Mutations in a nanobody designed against a response regulator receiver domain

The target was a response regulator receiver domain-containing protein from Alphaproteobacteria.

Target sequence: MDMCDLVEEAGFEAVLARDADHAIAILTGRLDITIVFTDIDMPGSMNGLKLAAAIRERWPPIEIIITTAGLAPDLSSLPARAIFLPKPLVPDDAIRTLQTLAP

Starting nanobody, numbered sequentially along the chain: QVQLVESGGGLVQPGGSLRLSCAASGSISGIILTGWYRQAPGEQRESVASMPRSGNTYYADSVKGRFTISRDNAKNTVALQMNSLKPEDTAVYYCHALVLEDRGASEYWGQGTQVTVSS

Here is the predicted structure of the unmutated complex.
Amino acid sequence: MDMCDLVEEAGFEAVLARDADHAIAILTGRLDITIVFTDIDMPGSMNGLKLAAAIRERWPPIEIIITTAGLAPDLSSLPARAIFLPKPLVPDDAIRTLQTLAP
Amino acid sequence: QVQLVESGGGLVQPGGSLRLSCAASGSISGIILTGWYRQAPGEQRESVASMPRSGNTYYADSVKGRFTISRDNAKNTVALQMNSLKPEDTAVYYCHALVLEDRGASEYWGQGTQVTVSS
Repeated sequence: MDMCDLVEEAGFEAVLARDADHAIAILTGRLDITIVFTDIDMPGSMNGLKLAAAIRERWPPIEIIITTAGLAPDLSSLPARAIFLPKPLVPDDAIRTLQTLAP
Repeated sequence: QVQLVESGGGLVQPGGSLRLSCAASGSISGIILTGWYRQAPGEQRESVASMPRSGNTYYADSVKGRFTISRDNAKNTVALQMNSLKPEDTAVYYCHALVLEDRGASEYWGQGTQVTVSS
């Protein structure tokens, strides 16, 4: 089950961004995004940790989930209130986390 | 409501080996990630190895090929086998667990165990 399938099973519309710059453009142009799910190691001008910090600063109400298919970072370095979910994602853990963040 | 207790630290010569163990107890069914971190005096704490619930293993570049994380689900223990130890591996090593809660996730830490690699 891929990420879009998990997001939709949790009751959300999935909106895909190809990199951090694209994610920021989407967030700038849409008011209905409530949760950002990002990988630490993503392509583009900034990684997922930098993206998460920027989102917390510009859109404080947006909930942030951070994941990686690698070594877990020091979680104290994550933006405030961000949630870490390690890969491979267990579907029930991901769906439950998304559902607890629903407005 | 998770308790973590480390053991196995000590003094060892360069090139030697140590095996750290971490026993988990309490409300452990919600653990989604276990791992080992280390901190040397005056330095930032760093991630050494992590193992999500799936059993995949991940390592810092500085320890790959030398350290192995493993777990024994019957005993609820996580171990770190440390081979080919170097003086730069000297640090306090901490066992870590991430527990999925009703909202968000909580971190739990052991008390730490000292590893010293010296001639």

All structures and outcomes below are a model's predictions, and none was measured in a laboratory.

Design 1. The starting nanobody, as the parent sequence, received P52I and L100S. Its Pro52 in CDR2 had rested against target Pro86, and its Leu100 in CDR3 against target Asp93 and Arg96. The design came out far behind in the prediction and was dropped. The model could not place it reliably. Losing proline's backbone constraint or leucine's nonpolar surface could each have been responsible.

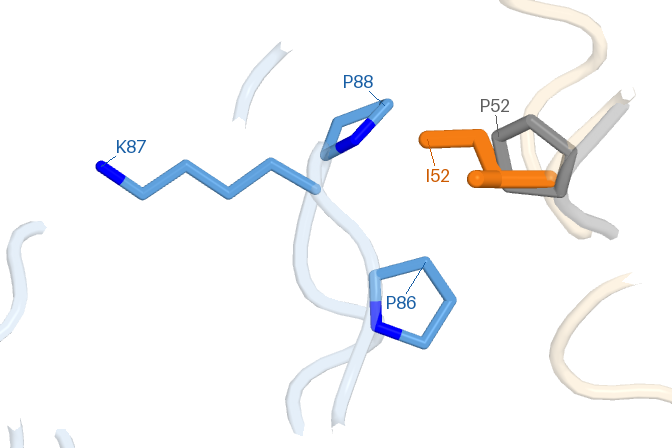
P52I laid onto the parent's pose near target Pro86, Lys87 and Pro88, with the old side chain gray, the new one orange and target residues blue. Dashes in these pictures mark polar contacts in a single prediction; a bond that most other predictions lack is treated as absent in the text.

Design 2. P52I was paired with R103Y. Besides the nanobody's Pro52 contact with target Pro86, this affected Arg103 in CDR3, which had formed a salt bridge with target Glu63 and a hydrogen bond to the backbone of target Thr100. By the model, binding was much less likely, and the parent sequence stayed. No dependable pose emerged. The repeat cast suspicion on P52I, although tyrosine also could not have kept the salt bridge.

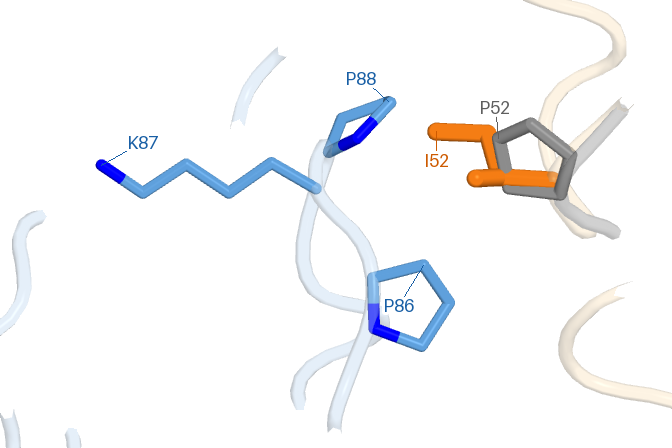
P52I laid onto the parent's pose beside target Pro86, Lys87 and Pro88.

Design 3. The mutations were R53N in CDR2 and L98F in CDR3. Nanobody Arg53 had formed a salt bridge with target Asp93, while Leu98 had lain against target Leu75 and Phe84. The prediction put this design far behind, and it was discarded. The new Asn53 hydrogen-bonded to Asp93, and Phe98 extended its contacts to target Ile83. The neutral amide may have been a poor substitute for the charge pair, but L98F could also have contributed.

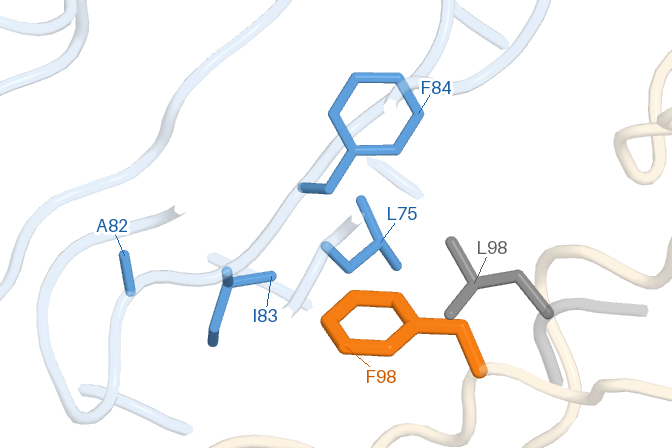
L98F among target Leu75, Ala82, Ile83 and Phe84.

Design 4. S54M altered a CDR2 serine that had touched target Pro88, and D102Y a CDR3 aspartate that had only grazed target Thr100. This design came out ahead in the prediction and became the parent sequence. Met54 reached both Pro88 and target Val90, whereas Tyr102 remained marginal. Nanobody Tyr58 lost its hydrogen bond to the backbone of target Lys87, and nanobody Leu100 left target Arg96. A flexible nonpolar side chain plausibly suited the proline and valine surface, though neither mutation was tested alone.

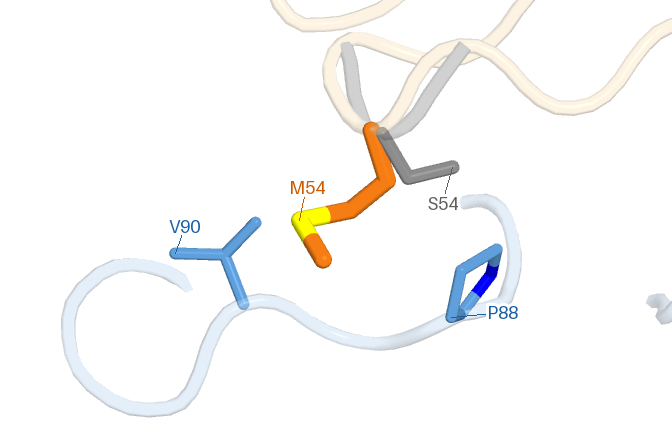
S54M next to target Pro88 and Val90.

Design 5. Y59L was combined with L98F. Nanobody Tyr59 in CDR2 had made only slight contact with target Leu71, and Leu98 had met target Leu75 and Phe84. The result was much less likely to bind, by the model, and was set aside. Leu59 stayed peripheral, Phe98 again reached target Ile83, and nanobody Arg103 lost its salt bridge to target Glu63. Both designs with Phe98 had now fallen behind, suggesting that extra nonpolar bulk there was not sufficient.

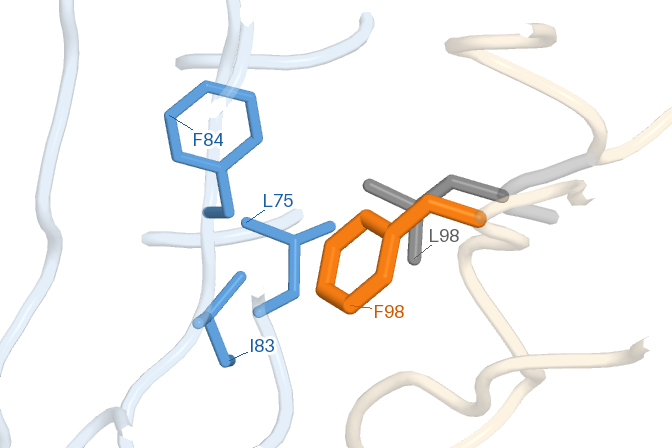
L98F beside target Leu75, Ile83 and Phe84.

Design 6. This design carried S50I and Y102G. Nanobody Ser50 in CDR2 had hydrogen-bonded to the backbone of target Ala72, and Tyr102 had brushed target Thr100. It finished far behind in the prediction, leaving the parent sequence unchanged. Its placement on the target was uncertain. Isoleucine lacks the hydroxyl that probably engaged Ala72, and glycine may have loosened CDR3.

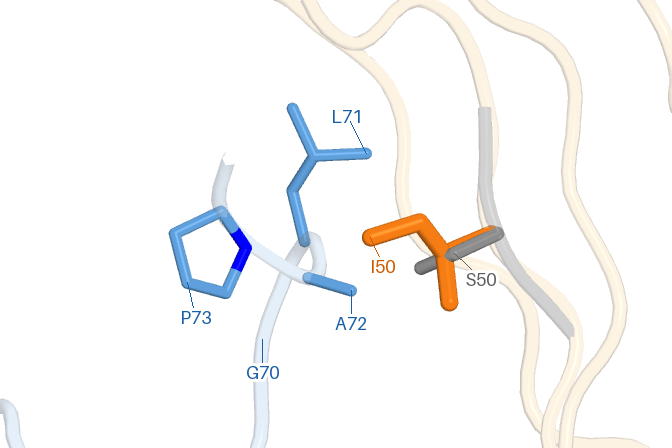
S50I laid onto the parent's pose by target Gly70, Leu71, Ala72 and Pro73.

Design 7. M54F and R103H replaced the nanobody methionine lying against target Pro88 and Val90 and the arginine paired with target Glu63. The model judged binding much less likely, so neither was kept. It found no convincing arrangement of the complex. A rigid ring may have fitted less well than methionine, and the shorter, mostly neutral histidine was unlikely to preserve the salt bridge.

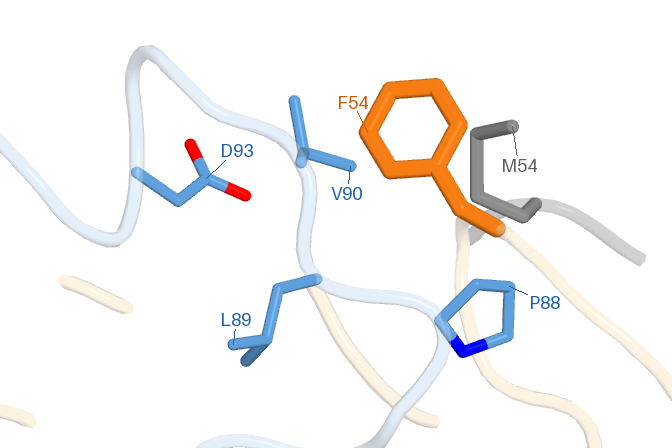
M54F laid onto the parent's pose near target Pro88, Leu89, Val90 and Asp93.

Design 8. Y59I and L98Y were introduced together. Nanobody Tyr59 had skimmed target Leu71, and Leu98 had contacted target Leu75 and Phe84. The design came out ahead in the prediction, and both mutations entered the parent sequence. Ile59 remained marginal, while Tyr98 kept the leucine's contacts and added a hydrogen bond to the Phe84 backbone. Elsewhere, nanobody Leu100 reached target Leu85, and nanobody Glu107 bonded to the backbone of target Ser76 but approached the like-charged target Asp74. Nanobody Met54 and Asn56 left target Pro88. The contrast with Phe98 pointed to the tyrosine hydroxyl, although the accompanying mutations differed.

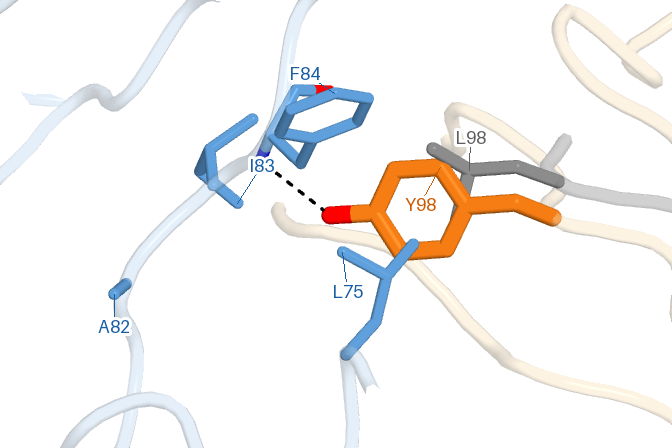
L98Y among target Leu75, Ala82, Ile83 and Phe84.

Design 9. Both mutations, L100I and G104L, lay in CDR3. Leu100 had sat against target Leu85 and Asp93, and Gly104 had just reached target Ile83. By the model, the design was much less likely to bind, and it was not retained. Ile100 contacted Ile83 in place of its former partners, Leu104 found no stable partner, and nanobody Ser47 lost its hydrogen bond to the backbone of target Ala72. Branching near the backbone or the loss of glycine may have reshaped the loop.

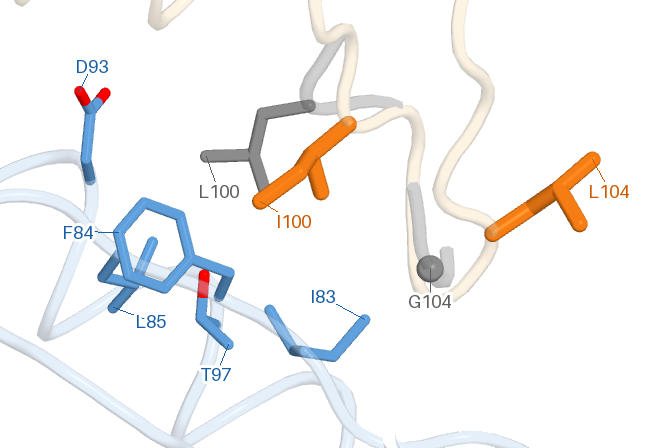
L100I and G104L with target Ile83, Phe84, Leu85, Asp93 and Thr97.

Design 10. I32V changed a CDR1 residue that had leaned on target Pro86, and M54W the CDR2 methionine touching target Val90. The pair fell far behind in the prediction and was dropped. No reliable complex was obtained. As with Phe54, an aromatic ring may have been hard to accommodate, while the shorter valine may have withdrawn from Pro86.

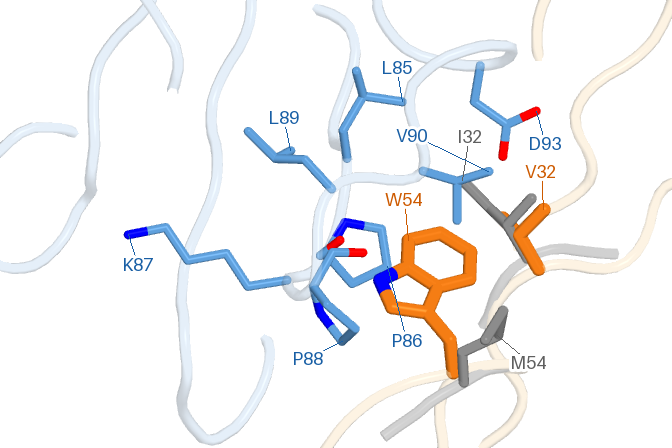
M54W and I32V laid onto the parent's pose along target residues Leu85 to Val90 and Asp93.

Design 11. Y98H was made with A105G, both in CDR3. Tyr98 had contacted target Leu75 and Phe84 and bonded to the Phe84 backbone, whereas Ala105 had lightly touched target Ile83. Binding became much less likely, by the model, and the parent sequence stood. The pose was unresolved. Histidine probably could not match tyrosine's reach or nonpolar surface, and glycine may have added loop flexibility.

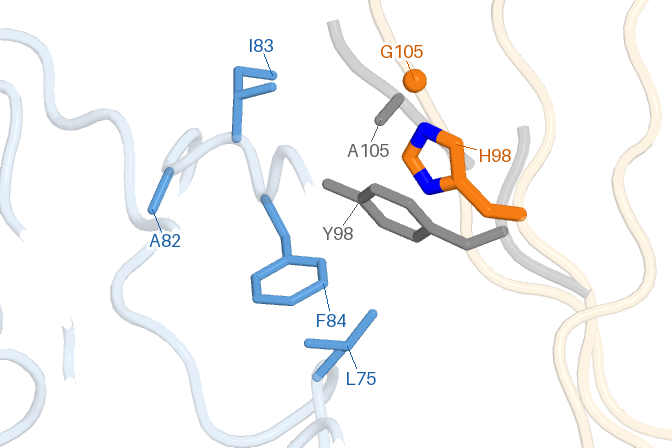
Y98H and A105G laid onto the parent's pose near target Leu75, Ala82, Ile83 and Phe84.

Design 12. Tryptophan was placed at two nanobody positions through L33W and Y58W. Leu33 in CDR1 had met target Phe84, and Tyr58 in CDR2 had covered target Ala69, Gly70 and Leu71. The prediction left the design far behind, and it was abandoned. The model did not settle on a binding mode. Either large ring could have crowded a surface that was already closely fitted.

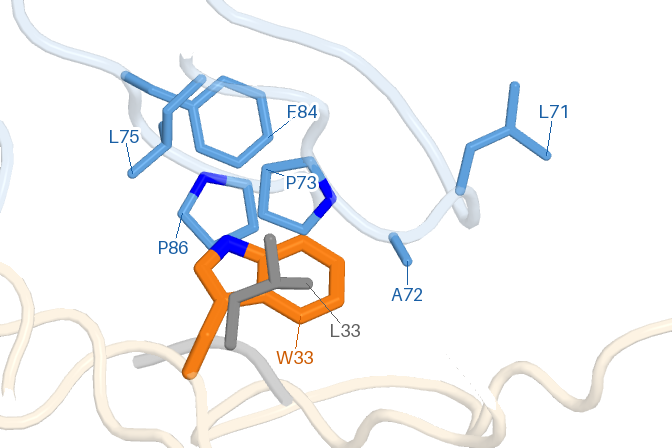
L33W with target Leu71, Ala72, Pro73, Leu75, Phe84 and Pro86.

Design 13. The mutations were S50T and E107N. Nanobody Ser50 had bonded to the backbone of target Ala72. Glu107 in CDR3 had touched target Leu75 and Ser76 and bonded to the Ser76 backbone, close to the negative charge of target Asp74. The design was more likely to bind, by the model, and became the parent sequence. Thr50 kept the hydrogen bond and added contact with target Leu71 and Ala72. Asn107 still touched Leu75 and Ser76, without the backbone bond or the charge conflict. Nanobody His96 now met Leu75, and framework Trp109 contacted Asp74 and hydrogen-bonded to Ser76. Adding a methyl group while keeping the hydroxyl, unlike Ile50, may have helped, as may the relief of repulsion.

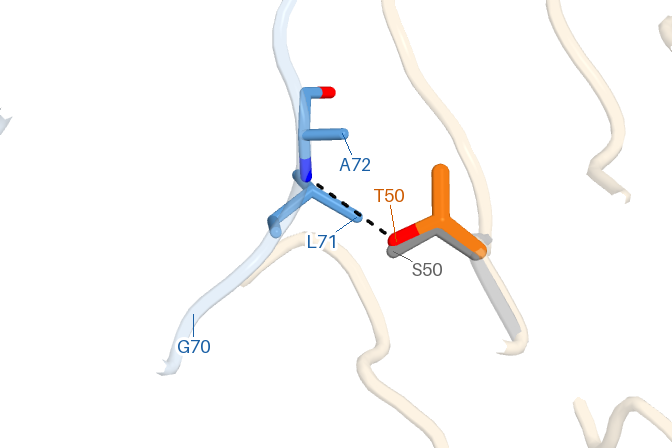
S50T beside target Gly70, Leu71 and Ala72.

Design 14. P52A and G55D both altered CDR2, where Pro52 had rested on target Pro86 and Gly55 had grazed target Pro88. This design came out behind in the prediction and was not carried forward. Ala52 still touched Pro86, but Asp55 had no lasting target contact. Nanobody Leu33, Asn56 and Tyr58 gained contacts along target Pro86 to Pro88, while Thr50 lost target Ala72 and framework Tyr37 lost target Asp74. Replacing proline and glycine may have shifted the nanobody away from the Ala72 loop.

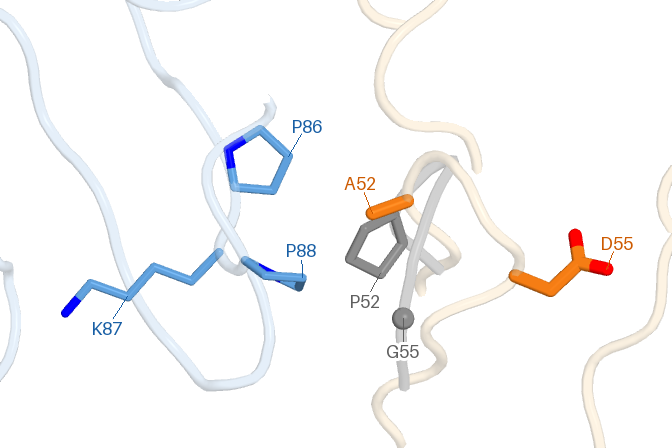
P52A and G55D near target Pro86, Lys87 and Pro88.

Design 15. R53D was paired with E101G. Nanobody Arg53 had formed the salt bridge to target Asp93, and Glu101 in CDR3 had had no consistent target contact. The model rated binding much less likely, and both mutations were discarded. It gave no trustworthy pose. Aspartate would have faced Asp93 with a like charge, which, together with the Asn53 result, suggested a preference for a positive side chain.

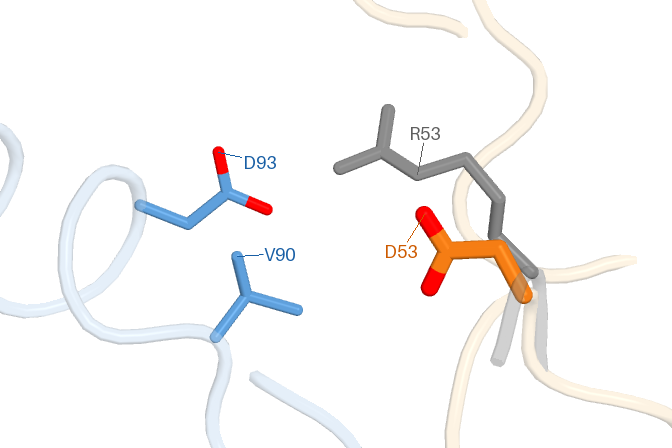
R53D laid onto the parent's pose near target Val90 and Asp93.

Design 16. Y98K and R103K put two lysines into CDR3. Tyr98 had engaged target Leu75 and Phe84, including the Phe84 backbone, and Arg103 had bonded to the backbone of target Thr100. The design ended far behind in the prediction, so the parent sequence was kept. The complex was poorly defined. Lys98 would have brought a charge onto a nonpolar patch, and Lys103 may not have reproduced arginine's hydrogen-bonding geometry.

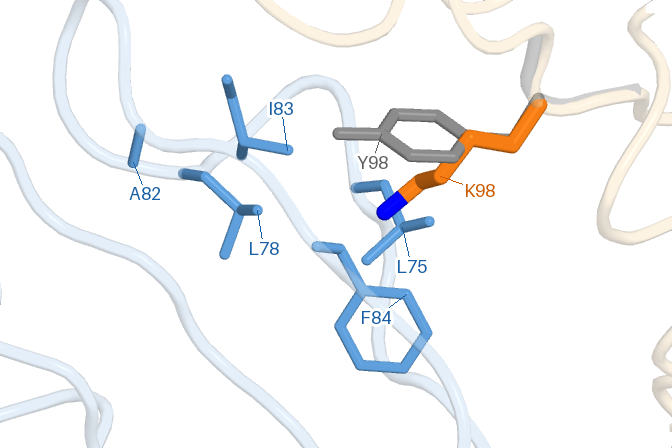
Y98K laid onto the parent's pose among target Leu75, Leu78, Ala82, Ile83 and Phe84.

Design 17. L100D and Y102S changed the CDR3 leucine against target Leu85 and Asp93 and the tyrosine that had brushed target Thr100. This combination was much less likely to bind, by the model, and was dropped. It could not be positioned with confidence. Asp100 would have removed nonpolar contact with Leu85 and set a negative charge beside Asp93, a plausible cause that was not separated from Y102S.

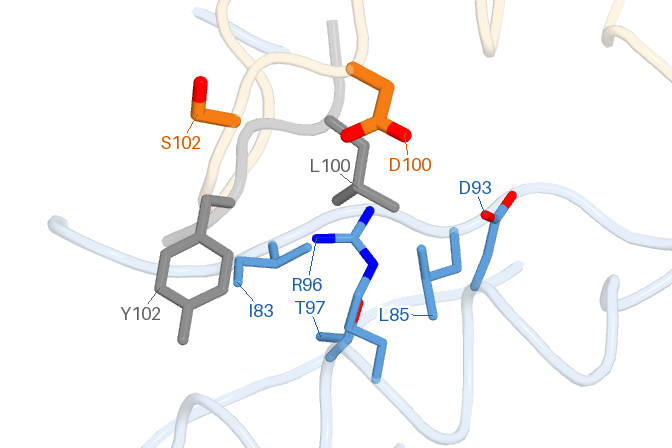
L100D and Y102S laid onto the parent's pose with target Ile83, Leu85, Asp93, Arg96 and Thr97.

Design 18. Y98N accompanied N107L. Nanobody Tyr98 had lain against target Leu75 and Phe84 with its backbone hydrogen bond to the latter, and Asn107 had touched target Leu75 and Ser76. In the prediction the design trailed far behind, and it was not kept. No credible pose resulted. Asparagine was probably too short and polar to replace Tyr98, and leucine may have suited the partly polar surroundings of Ser76 poorly.

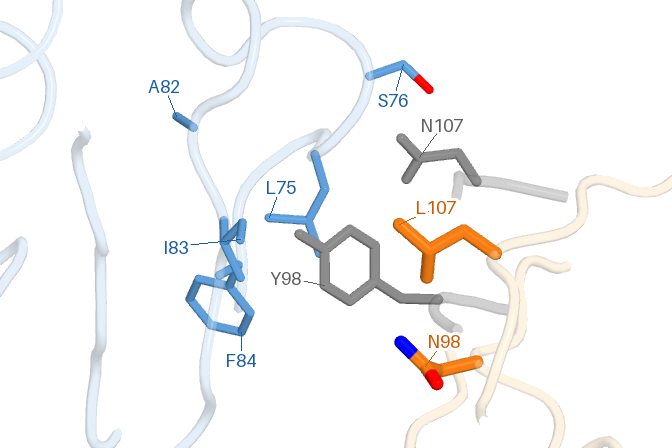
Y98N and N107L laid onto the parent's pose near target Leu75, Ser76, Ala82, Ile83 and Phe84.

Design 19. Y58H and I59V altered neighbors in CDR2. Tyr58 had covered target Ala69, Gly70 and Leu71, and Ile59 had only skimmed Leu71. The design came out about level in the prediction, and the parent sequence was retained. His58 kept the Gly70 and Leu71 contacts and hydrogen-bonded to the Ala69 backbone. Val59 stayed peripheral, and nanobody Met54 regained contact with target Val90. The new bond may have offset the smaller ring.

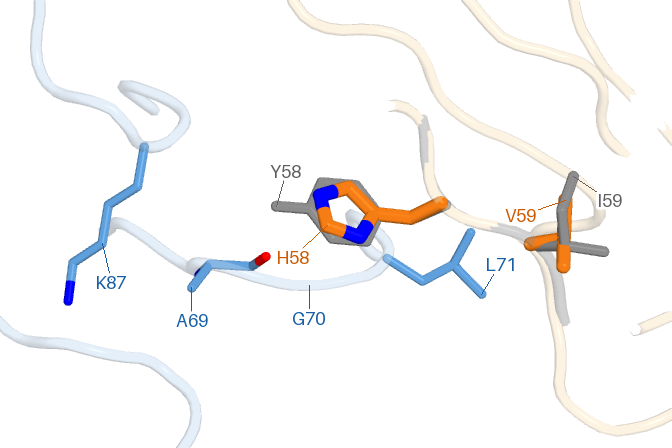
Y58H and I59V beside target Ala69, Gly70, Leu71 and Lys87.

Design 13 was the best overall, carrying S50T, S54M, Y59I, L98Y, D102Y and E107N. It came out far ahead of the starting nanobody in the prediction, with a confidently modelled interface.

Final sequence: QVQLVESGGGLVQPGGSLRLSCAASGSISGIILTGWYRQAPGEQRESVATMPRMGNTYIADSVKGRFTISRDNAKNTVALQMNSLKPEDTAVYYCHAYVLEYRGASNYWGQGTQVTVSS

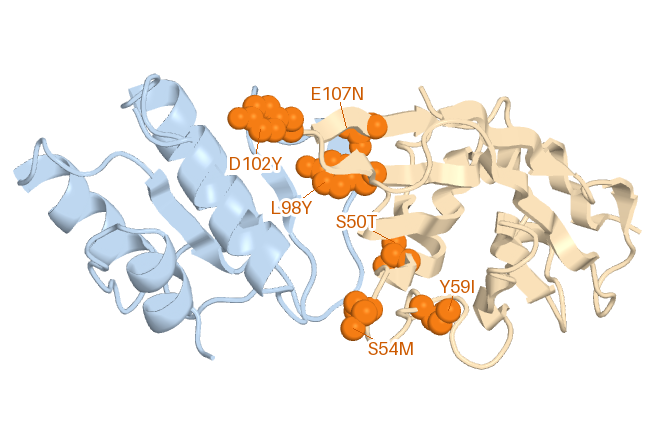
The final complex, with the target pale blue, the nanobody pale orange and side chains that differ from the start shown as orange spheres.

The predictions favored a binder that combined nonpolar contact with hydrogen bonds to the target's exposed backbone, although paired mutations left each position's contribution an inference. At target Leu75 and Phe84, they favored nanobody Tyr98, with a ring for contact and a hydroxyl able to reach the backbone, supported by Leu33 and His96. Along target Ala69 to Pro73, they favored small hydroxyl-bearing residues at nanobody positions 47 and 50, framework Tyr37, and tyrosine or histidine at 58. Nanobody Ile32 and Pro52 covered target Pro86, and Leu100 met target Leu85. Flexible methionine was preferred at nanobody position 54, although it was not a steady contact in the final model.

The target's acidic residues were best met by positive or neutral side chains: nanobody Arg45 and Trp109 at Asp74, Asn107 nearby, and Arg53 at Asp93. Nanobody Arg103 bonded to the backbone of target Thr100, and every design replacing it fell behind. The predictions disfavored negative charge near Asp74 or Asp93, aromatic rings at nanobody position 54, the tryptophan pair at 33 and 58, replacement of Pro52 or Leu100, and side chains at 50 or 98 that gave up the hydroxyl.